# Reading a Minibinder's Interface Against a Prevotella DUF3828 Protein

The target is a DUF3828 domain-containing protein from Prevotella.

Target sequence: MIRKLYLAISLALCLAVAPQPLYAQKGKAKTAVCKLNETQKEKQLFAYGFYKTYMNSLLYTQLADLSSVIAEKFVSPSVMKKSVDMDGDVLIDAQACDEENIRTLKVVPLNNDWLCVSYLWITPYKDVGTKRTVIYIKLKEQGNSFVIEDATTKKPDLRK

Starting binder sequence: MSKEDAILAFIEDLIDAIMEKFIKAKKSSDEFRKMKKKFIKVFIDFLEDSGVSKKKIKKIQKKLEKLLDKIEEEAEEQE

Predicted structure:
């Protein structure tokens, strides 16, 4: 108990010297970036960090014990229940992922609550082609962070 | 909330969850060391993708390694 608090304080002090934060720096995707407000940028960063860590935990055995921990912390039970009732993981719309899925991961806010998560399946066989997986997630604020409260492959109604 | 605060909150929550998992499960030192190496690589990749400078990434990596080493020491002391 006390060690958890000491640990959290130590990590926070370490990162307090980290500066300005540029997330998703690398695109030249000017239209989507130009329209993002601060909340959408925070949600984009959270979702990207969540998916990077979650997908790596599904791929690499050294991190395999973390997948349930990450999901319990950041994903609502109702979303995780969808995976129990389907053949696969609702968060990635697949049973597993590969390194190219992780390398090609993109997260784009759609409105204040919904984001589009996508990644590619790349194969050397030309007749199969490149396949794109798209998942829509809804984030809810919880404490100083966020929770994934919905995940679906069907594009949501963005009017509200 | 700023972008820095959001990164910090995510990382703090994730590290707390890792700490709880490894202390409760009583993982071996070898399992912890393998997890630490891979987690640091994943986290550094995330920082690079988020646009953090190389100089700052090196500083963060050093501190993260020290923090994870302390968690390992504390887990060993409970045994």
């Amino acid at each position: 108990m006390i060690r958890k608090l000491y640990l959290a304080i130590s990590l926070a002090l370490c990162l307090a010297v980290a500066p300005q934060p540029l997330y998703a720096q690398k695109g030249k995707a000017k239209t989507a970036v130009c329209k993002l407000n601060e909340t959408q940028k925070e949600k984009q960063l959270f979702a990207y960090g969540f998916y990077k860590t979650y997908m790596n935990s599904l791929l690499y055995t050294q991190l395999a014990d973390l997948s349930s921990v990450i999901a319990e912390k950041f994903v609502s039970p109702s979303v995780m229940k969808k995976s129990v009732d389907m053949d696969g993981d609702v968060l990635i719309d697949a049973q597993a992922c590969d390194e190219e899925n992780i390398r090609t991961l993109k997260v784009v806010p759609l409105n204040n609550d919904w984001l589009c998560v996508s990644y590619l399946w790349i194969t050397p066989y030309k007749d199969v082609g490149t396949k794109r997986t798209v998942i829509y997630i809804k984030l809810k604020e919880q404490g100083n962070s966020f929770v994934i409260e919905d995940a679906t492959t069907k594009k949501p109604d963005l009017r509200k | 909330m700023s972008k820095e605060d959001a990164i910090l909150a995510f990382i703090e929550d994730l590290i707390d969850a890792i700490m709880e998992k490894f202390i409760k499960a009583k993982k071996s030192s070898d399992e912890f060391r393998k997890m630490k190496k891979k987690f640091i690589k994943v986290f550094i990749d995330f920082l690079e993708d988020s646009g953090v400078s190389k100089k700052k990434i090196k500083k963060i990596q050093k501190k993260l390694e020290k923090l994870l080493d302390k968690i390992e020491e504390e887990a060993e002391e409970q045994e």

The structures and every binding outcome below are computed by a prediction model; none has been measured at the bench.

## Trial 1: E4Y/E12D/E20S

What happens when three glutamates along the binder's helix 1 become a tyrosine, a shorter acid and a small polar serine?

Result: the mutant is predicted to bind far more weakly than the starting design, which remains the current lead. In that lead, E4 rests against the target's P19, E12 only grazes A8 and L11, and E20 has no steady target contact. The model finds no reliable placement for the mutant, so the new side chains' contacts cannot be read. Swapping the charged E4 for a bulky aromatic may disturb the P19 edge, but the three changes cannot be separated.

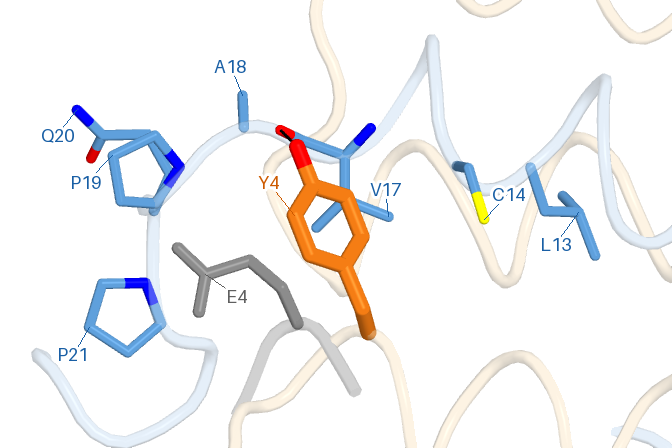
Close-up of E4Y near the target's P19 and its neighbors L13 to P21, with the old side chain in gray, the new one in orange and the target's residues in blue. Dashes in these pictures mark polar contacts in a single prediction; the text counts only contacts that most of the models share.

## Trial 2: E20R/K56E

Can two charges be reversed at once, E20 on helix 1 and K56 on helix 3?

Result: the modelled interface deteriorates greatly, and the current lead stays. Neither position does much at the interface beforehand: E20 has no steady partner on the target, and K56 makes only slight contact with P19. With the mutant, the binder's position becomes too uncertain to interpret. These contacts do not explain so large a loss.

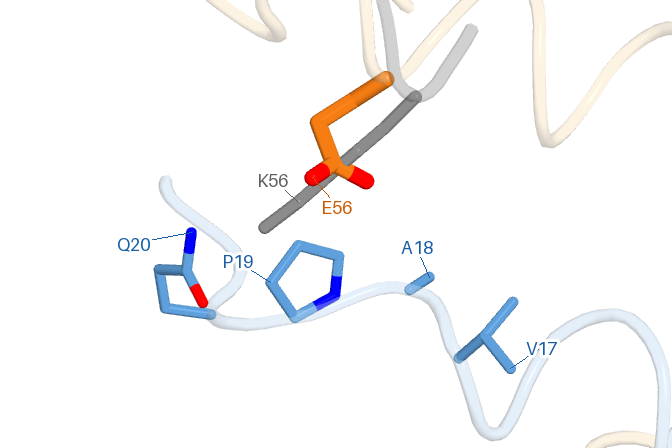
Close-up of K56E beside the target's V17, A18, P19 and Q20, with the mutant laid onto the earlier design's pose.

## Trial 3: E4S/A17D/K34R

How does the binder respond to a small serine at position 4, an acid at position 17 of the same helix, and arginine for lysine at position 34 of helix 2?

Result: this mutant is far inferior by the score, so nothing is carried forward. E4 sits on the target's P19, A17 lightly meets V69, and K34 lightly meets Q62. No trustworthy pose emerges to show what replaces them. A likely contributor is A17D, which places a charge beside the greasy V69, though the other two changes could matter as well.

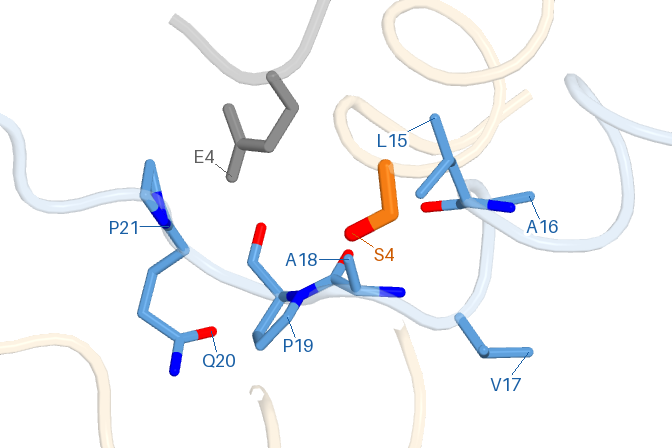
Close-up of E4S by the target's P19 and nearby residues L15 to P21, with the mutant laid onto the earlier design's pose.

## Trial 4: M1L/L8R

What if the binder's first residue changes from one greasy side chain to another, while L8 on helix 1 becomes a charged arginine?

Result: affinity is expected to drop sharply, and the starting design is still the current lead. M1 lies against the target's E42, N144 and F146, and L8 against L15. The prediction for the mutant is too unsettled to supply replacement contacts. Arginine's charge probably suits the greasy L15 poorly, but M1L changes alongside it, so the loss cannot be pinned on either.

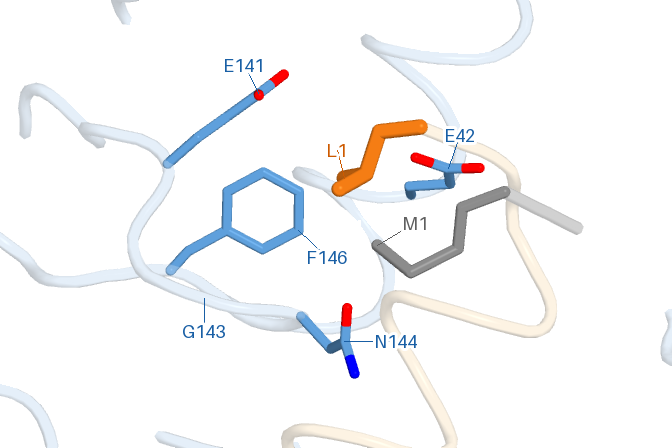
Close-up of M1L near the target's E42, N144 and F146, with the mutant laid onto the earlier design's pose.

## Trial 5: E4Y/F10V/A17P

Does helix 1 tolerate tyrosine at position 4, a smaller valine at position 10 and a proline at position 17?

Result: the mutant is predicted to bind far more weakly, leaving the current lead in place. F10 has the most to lose, since its ring meets the target's F46, G49, F50, T53 and F74. E4 touches P19, and A17 brushes V69. The mutant's pose cannot be relied on. Valine offers less surface to those aromatic neighbors and proline tends to disrupt helices, so either could plausibly contribute.

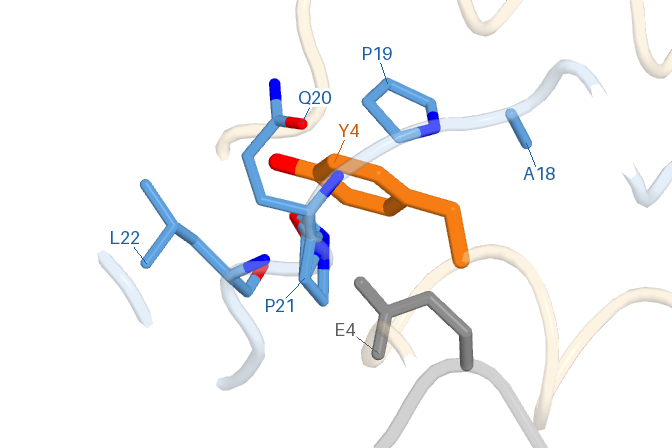
Close-up of E4Y beside the target's A18, P19, Q20, P21 and L22, with the mutant laid onto the earlier design's pose.

## Trial 6: A6Q/F46W

What do a longer polar side chain at position 6 of helix 1 and a larger aromatic at position 46 of helix 2 do together?

Result: the modelled interface improves greatly, and this mutant becomes the current lead. A6 only grazes the target's E42, whereas Q6 hydrogen-bonds to the backbone of E42 and also lies against L45. W46 keeps the neighbors F46 had: the target's L45, Y48 and G49. The pose shifts, and D13 loses F74 while K38 loses Q62. The added reach of glutamine and the larger ring of tryptophan may both help, but the pair was tested only together.

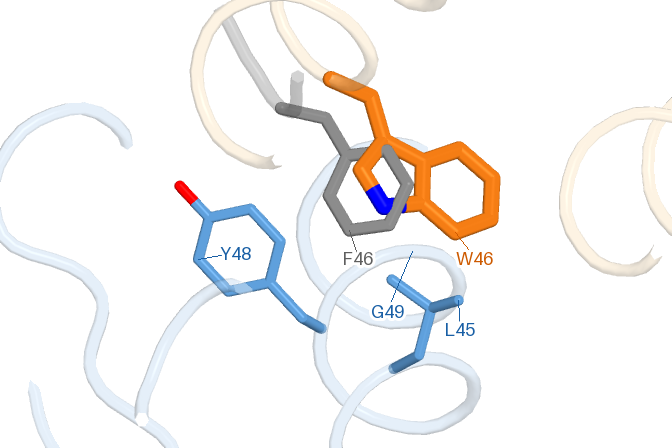
Close-up of F46W against the target's L45, Y48 and G49.

## Trial 7: K26G/D45S

Can the loop after helix 1 take a glycine at position 26 while D45 on helix 2 becomes serine?

Result: tighter binding is predicted, a plain gain, and both changes join the current lead. D45 pairs with the target's K52 in the starting design but has no steady contact in the lead tested here. S45 hydrogen-bonds to K52, and W46 now rests on K52 too. Position 26 touches nothing on the target before or after. The pose shifts, costing D16 its contact with Y6 and L67 its contact with I9. The new polar contact at K52 may help, though K26G could also play a part.

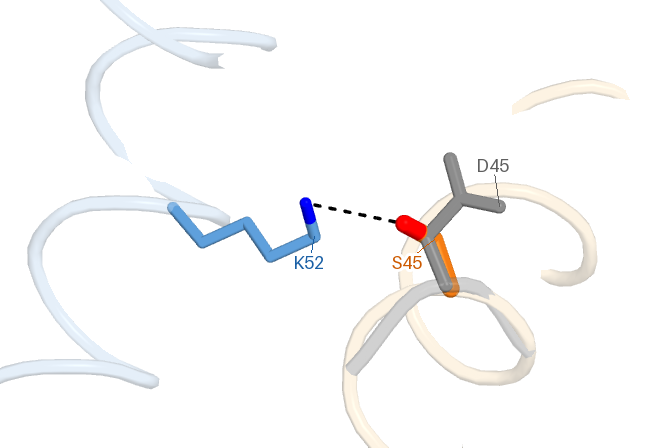
Close-up of D45S beside the target's K52.

## Trial 8: M35F/W46I

How do two greasy swaps on helix 2 fare, an aromatic at position 35 and a branched aliphatic at position 46?

Result: by the score this mutant is far inferior, and the current lead is unchanged. W46 covers the target's L45, Y48, G49 and K52, but I46 keeps only K52. F35 holds on to L63 while losing Q62 and L66. Q6 also loses its contacts with E42 and L45 as the pose shifts. New contacts from L14, I18 and F39 do not make up the difference. Isoleucine's smaller, non-aromatic side chain probably covers less of this patch, though M35F may share the blame.

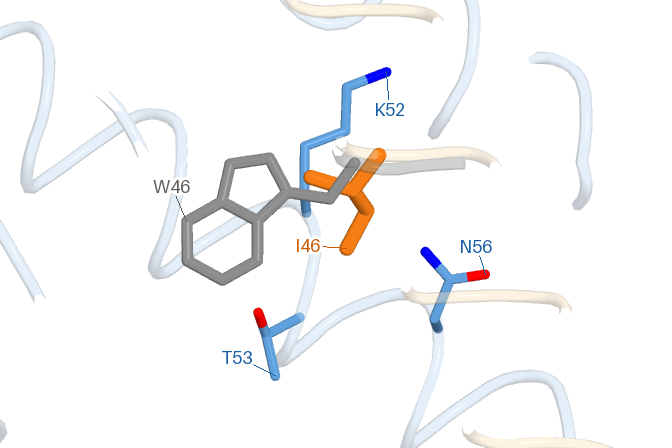
Close-up of W46I near the target's K52, T53 and N56, with the old binder laid onto the new pose.

## Trial 9: A9N/D13N

Do two asparagines on helix 1, one replacing a small alanine and one a charged aspartate, alter binding?

Result: predicted affinity is essentially unchanged, and the current lead is kept. A9 has no steady target contact, while N9 hydrogen-bonds to N144, including its backbone. D13 rests on the target's K73; N13 does too, and adds F74. More contacts thus bring no predicted gain. Losing a negative charge near K73 may offset them.

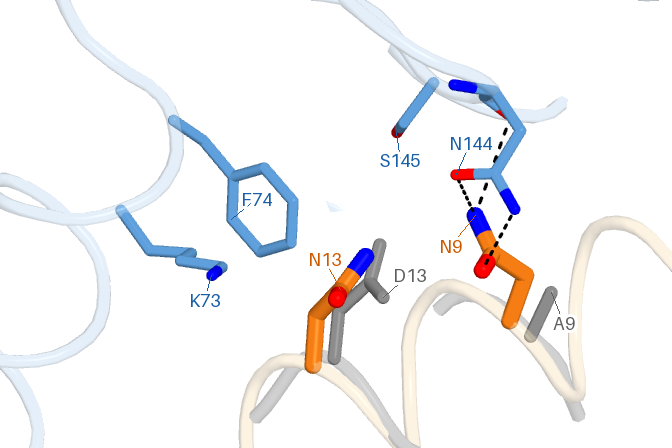
Close-up of A9N and D13N near the target's K73, F74, N144 and S145.

## Trial 10: K3W/Q6H/F10L

What follows from a large aromatic at position 3, histidine at position 6 and leucine at position 10, all on helix 1?

Result: the changes are expected to reduce affinity severely, and none is kept. W3 settles more firmly on the target's L45, which K3 only grazes. H6 still hydrogen-bonds to E42, but no longer to its backbone, and loses L45. L10 retains F74 alone, where F10 also meets F46, G49 and F50. Farther along, S45 and W46 let go of K52. Replacing an aromatic ring with leucine likely weakens the fit to this aromatic patch, but three changes are mixed here.

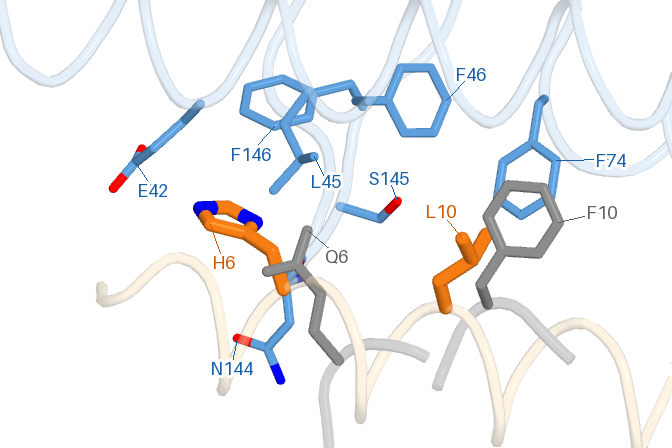
Close-up of Q6H and F10L near the target's E42, L45, F46, F74, N144, S145 and F146.

## Trial 11: A17P/V42E

Will the binder accept proline at position 17 of helix 1 together with an acid at position 42 of helix 2?

Result: the modelled interface deteriorates greatly, and the current lead holds. A17 lightly touches the target's V69, and V42 sits against N56. Without a dependable pose for the mutant, neither new contact can be judged. Proline's poor fit within helices is one plausible reason; the new charge at position 42 is another.

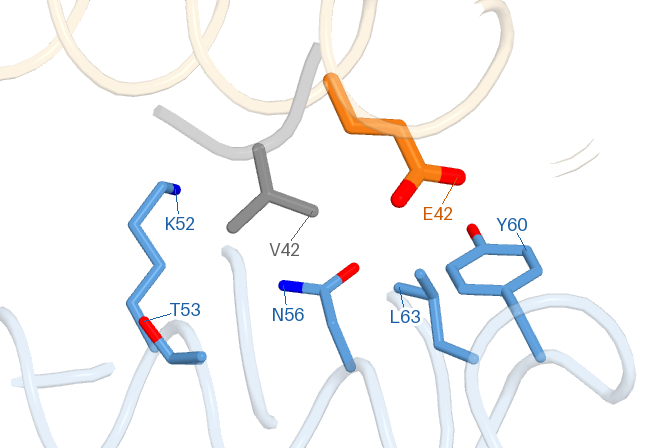
Close-up of V42E by the target's K52, T53, N56, Y60 and L63, with the mutant laid onto the earlier design's pose.

## Trial 12: Q6E/F39Y

What changes when Q6 on helix 1 gains a negative charge and F39 on helix 2 gains a hydroxyl?

Result: much weaker binding is predicted, so the current lead stays. E6 loses the hydrogen bond to the backbone of E42 and its packing there, keeping only L45. Y39 retains the target's L66 and adds L63. Negative E6 is probably ill-suited to sit near negative E42, although F39Y cannot be cleared of a role.

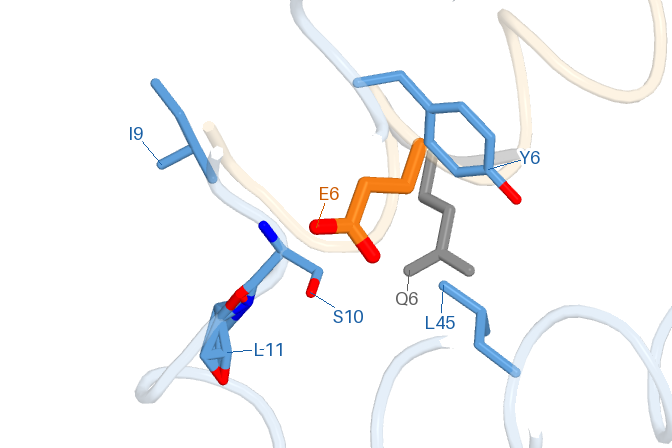
Close-up of Q6E near the target's Y6, I9, S10, L11 and L45, with the old binder laid onto the new pose.

## Trial 13: I18M/S29A/F43S

Can a flexible methionine replace I18 on helix 1 while helix 2 takes alanine at position 29 and serine at position 43?

Result: this mutant is plainly superior by the score and becomes the current lead. M18 keeps the contact I18 makes with the target's L66. Position 29 has no steady target contact in either version, and S43 gives up only F43's light touch on T53. The contacts therefore do not explain the gain, and no single change can claim it.

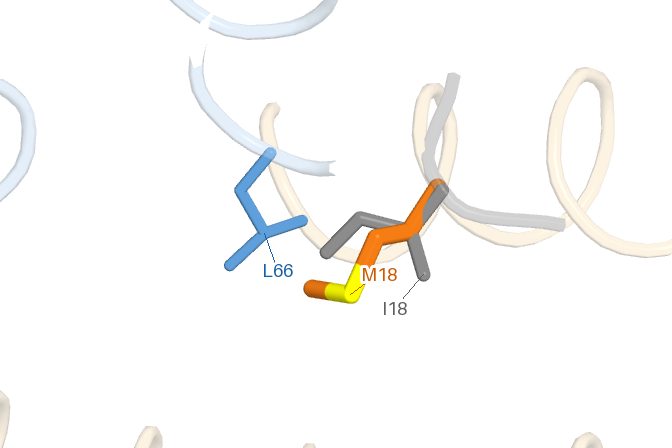
Close-up of I18M beside the target's L66.

## Trial 14: L14G/K27M

What if L14 on helix 1 loses its side chain and K27, in the following loop, loses its charge?

Result: the mutant is predicted to bind far more weakly, and neither change is carried forward. L14 lies against the target's I70 and F74, while K27 forms a salt bridge with D65. The mutant has no pose firm enough to compare. Glycine has no side chain to cover I70 and F74, and methionine cannot pair with D65, so both losses are plausible causes.

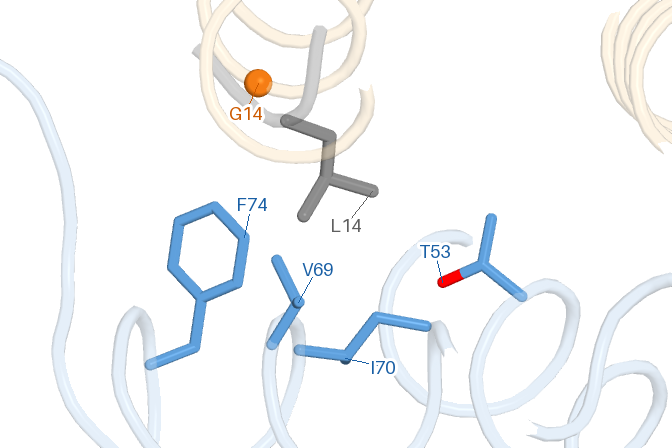
Close-up of L14G near the target's T53, V69, I70 and F74, with the mutant laid onto the earlier design's pose.

## Trial 15: A9N/K70E

Does asparagine at position 9 of helix 1 behave differently alongside a charge reversal at position 70 of helix 3?

Result: the score shows next to no difference, so the current lead remains. Neither position has a steady target contact before or after, and N9 does not regain the hydrogen bonds to N144 seen in Trial 9. Elsewhere, F10 loses G49. Both positions appear to lie outside the part of the surface that matters most.

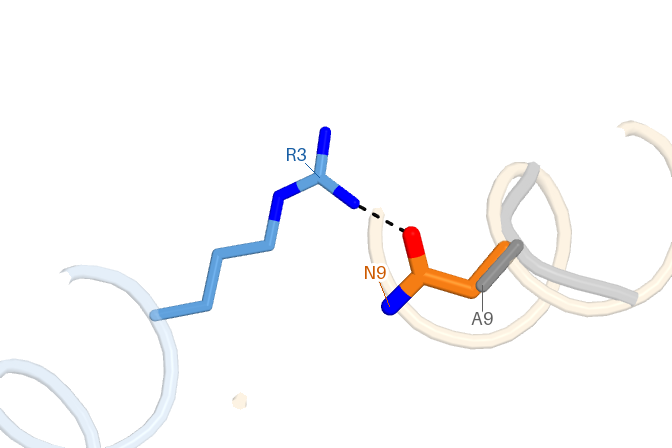
Close-up of A9N near the target's R3, with the old binder laid onto the new pose.

## Trial 16: F10W/M35R

Can a larger aromatic serve at position 10 of helix 1 while M35 on helix 2 becomes a charged arginine?

Result: affinity is expected to fall steeply, and the current lead is retained. W10 keeps the target's F46 and gains L45, F146 and a hydrogen bond to S145, but loses G49, F50 and F74. R35 trades its contact with L66 for a salt bridge with D65. Q6 loses the backbone of E42, and W46 loses L45 and K52. Tryptophan may simply be too large for the space F10 fills, though M35R clouds the case.

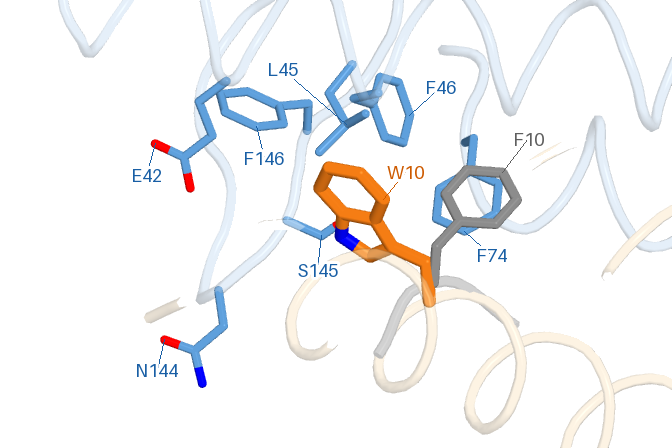
Close-up of F10W near the target's E42, L45, F46, F74, N144, S145 and F146.

## Trial 17: M18E/V42G

How does the binder fare with an acid at position 18 of helix 1 and no side chain at position 42 of helix 2?

Result: the modelled interface deteriorates greatly, and the current lead stands. M18 rests on the target's L66, and V42 on T53 and N56. The mutant's placement is too doubtful to show what follows. A charge facing greasy L66 is probably unfavorable, and glycine leaves nothing to cover T53 and N56, but the two effects cannot be told apart.

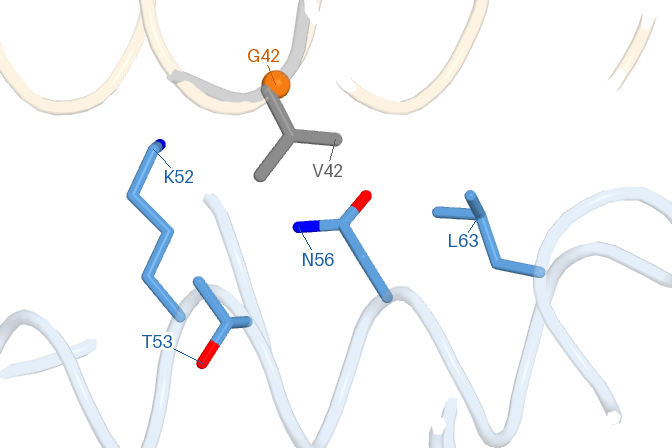
Close-up of V42G near the target's K52, T53, N56 and L63, with the mutant laid onto the earlier design's pose.

## The overall best design

The best design is the lead from Trial 13, which combines A6Q/I18M/K26G/S29A/F43S/D45S/F46W and is predicted to bind far more tightly than the starting design.

Final binder sequence: MSKEDQILAFIEDLIDAMMEKFIKAGKSADEFRKMKKKFIKVSISWLEDSGVSKKKIKKIQKKLEKLLDKIEEEAEEQE

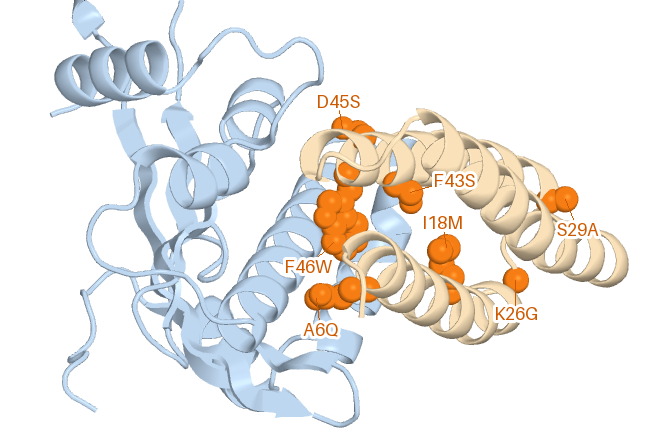
The whole final complex, with the target in pale blue, the binder in pale orange and the side chains that differ from the start shown as orange spheres.

## What this target wants from a binder

The predictions favor two helices that bring greasy and aromatic side chains to the target's helical surface, with polar groups at the edges. On helix 1, position 10 is best left as phenylalanine, against F46, G49, F50 and F74: valine, leucine and tryptophan all appear in much weaker mutants, though never alone. L14 covers I70 and F74, and position 18 suits a greasy side chain over L66, with glutamate a poor prospect.

On helix 2, tryptophan at position 46 is favored over L45, Y48, G49 and K52, and isoleucine looks too small. Valine suits position 42, where glutamate and glycine both accompany heavy losses. Methionine at position 35 is the safer choice over phenylalanine or arginine.

Among polar positions, glutamine at 6 reaches the backbone of E42, while histidine and glutamate there coincide with weaker predictions. Serine at 45 and the untested D49 both engage K52, and K27 pairs with D65. Position 9 seems free to vary, but adding contacts there earns nothing.

The predictions advise against proline or aspartate at position 17, and against charges facing L66. They also urge caution at E4 and E20, where every mutant tried does badly for reasons the contacts leave unclear. Because each trial combines changes, these remain leanings, best tested one change at a time.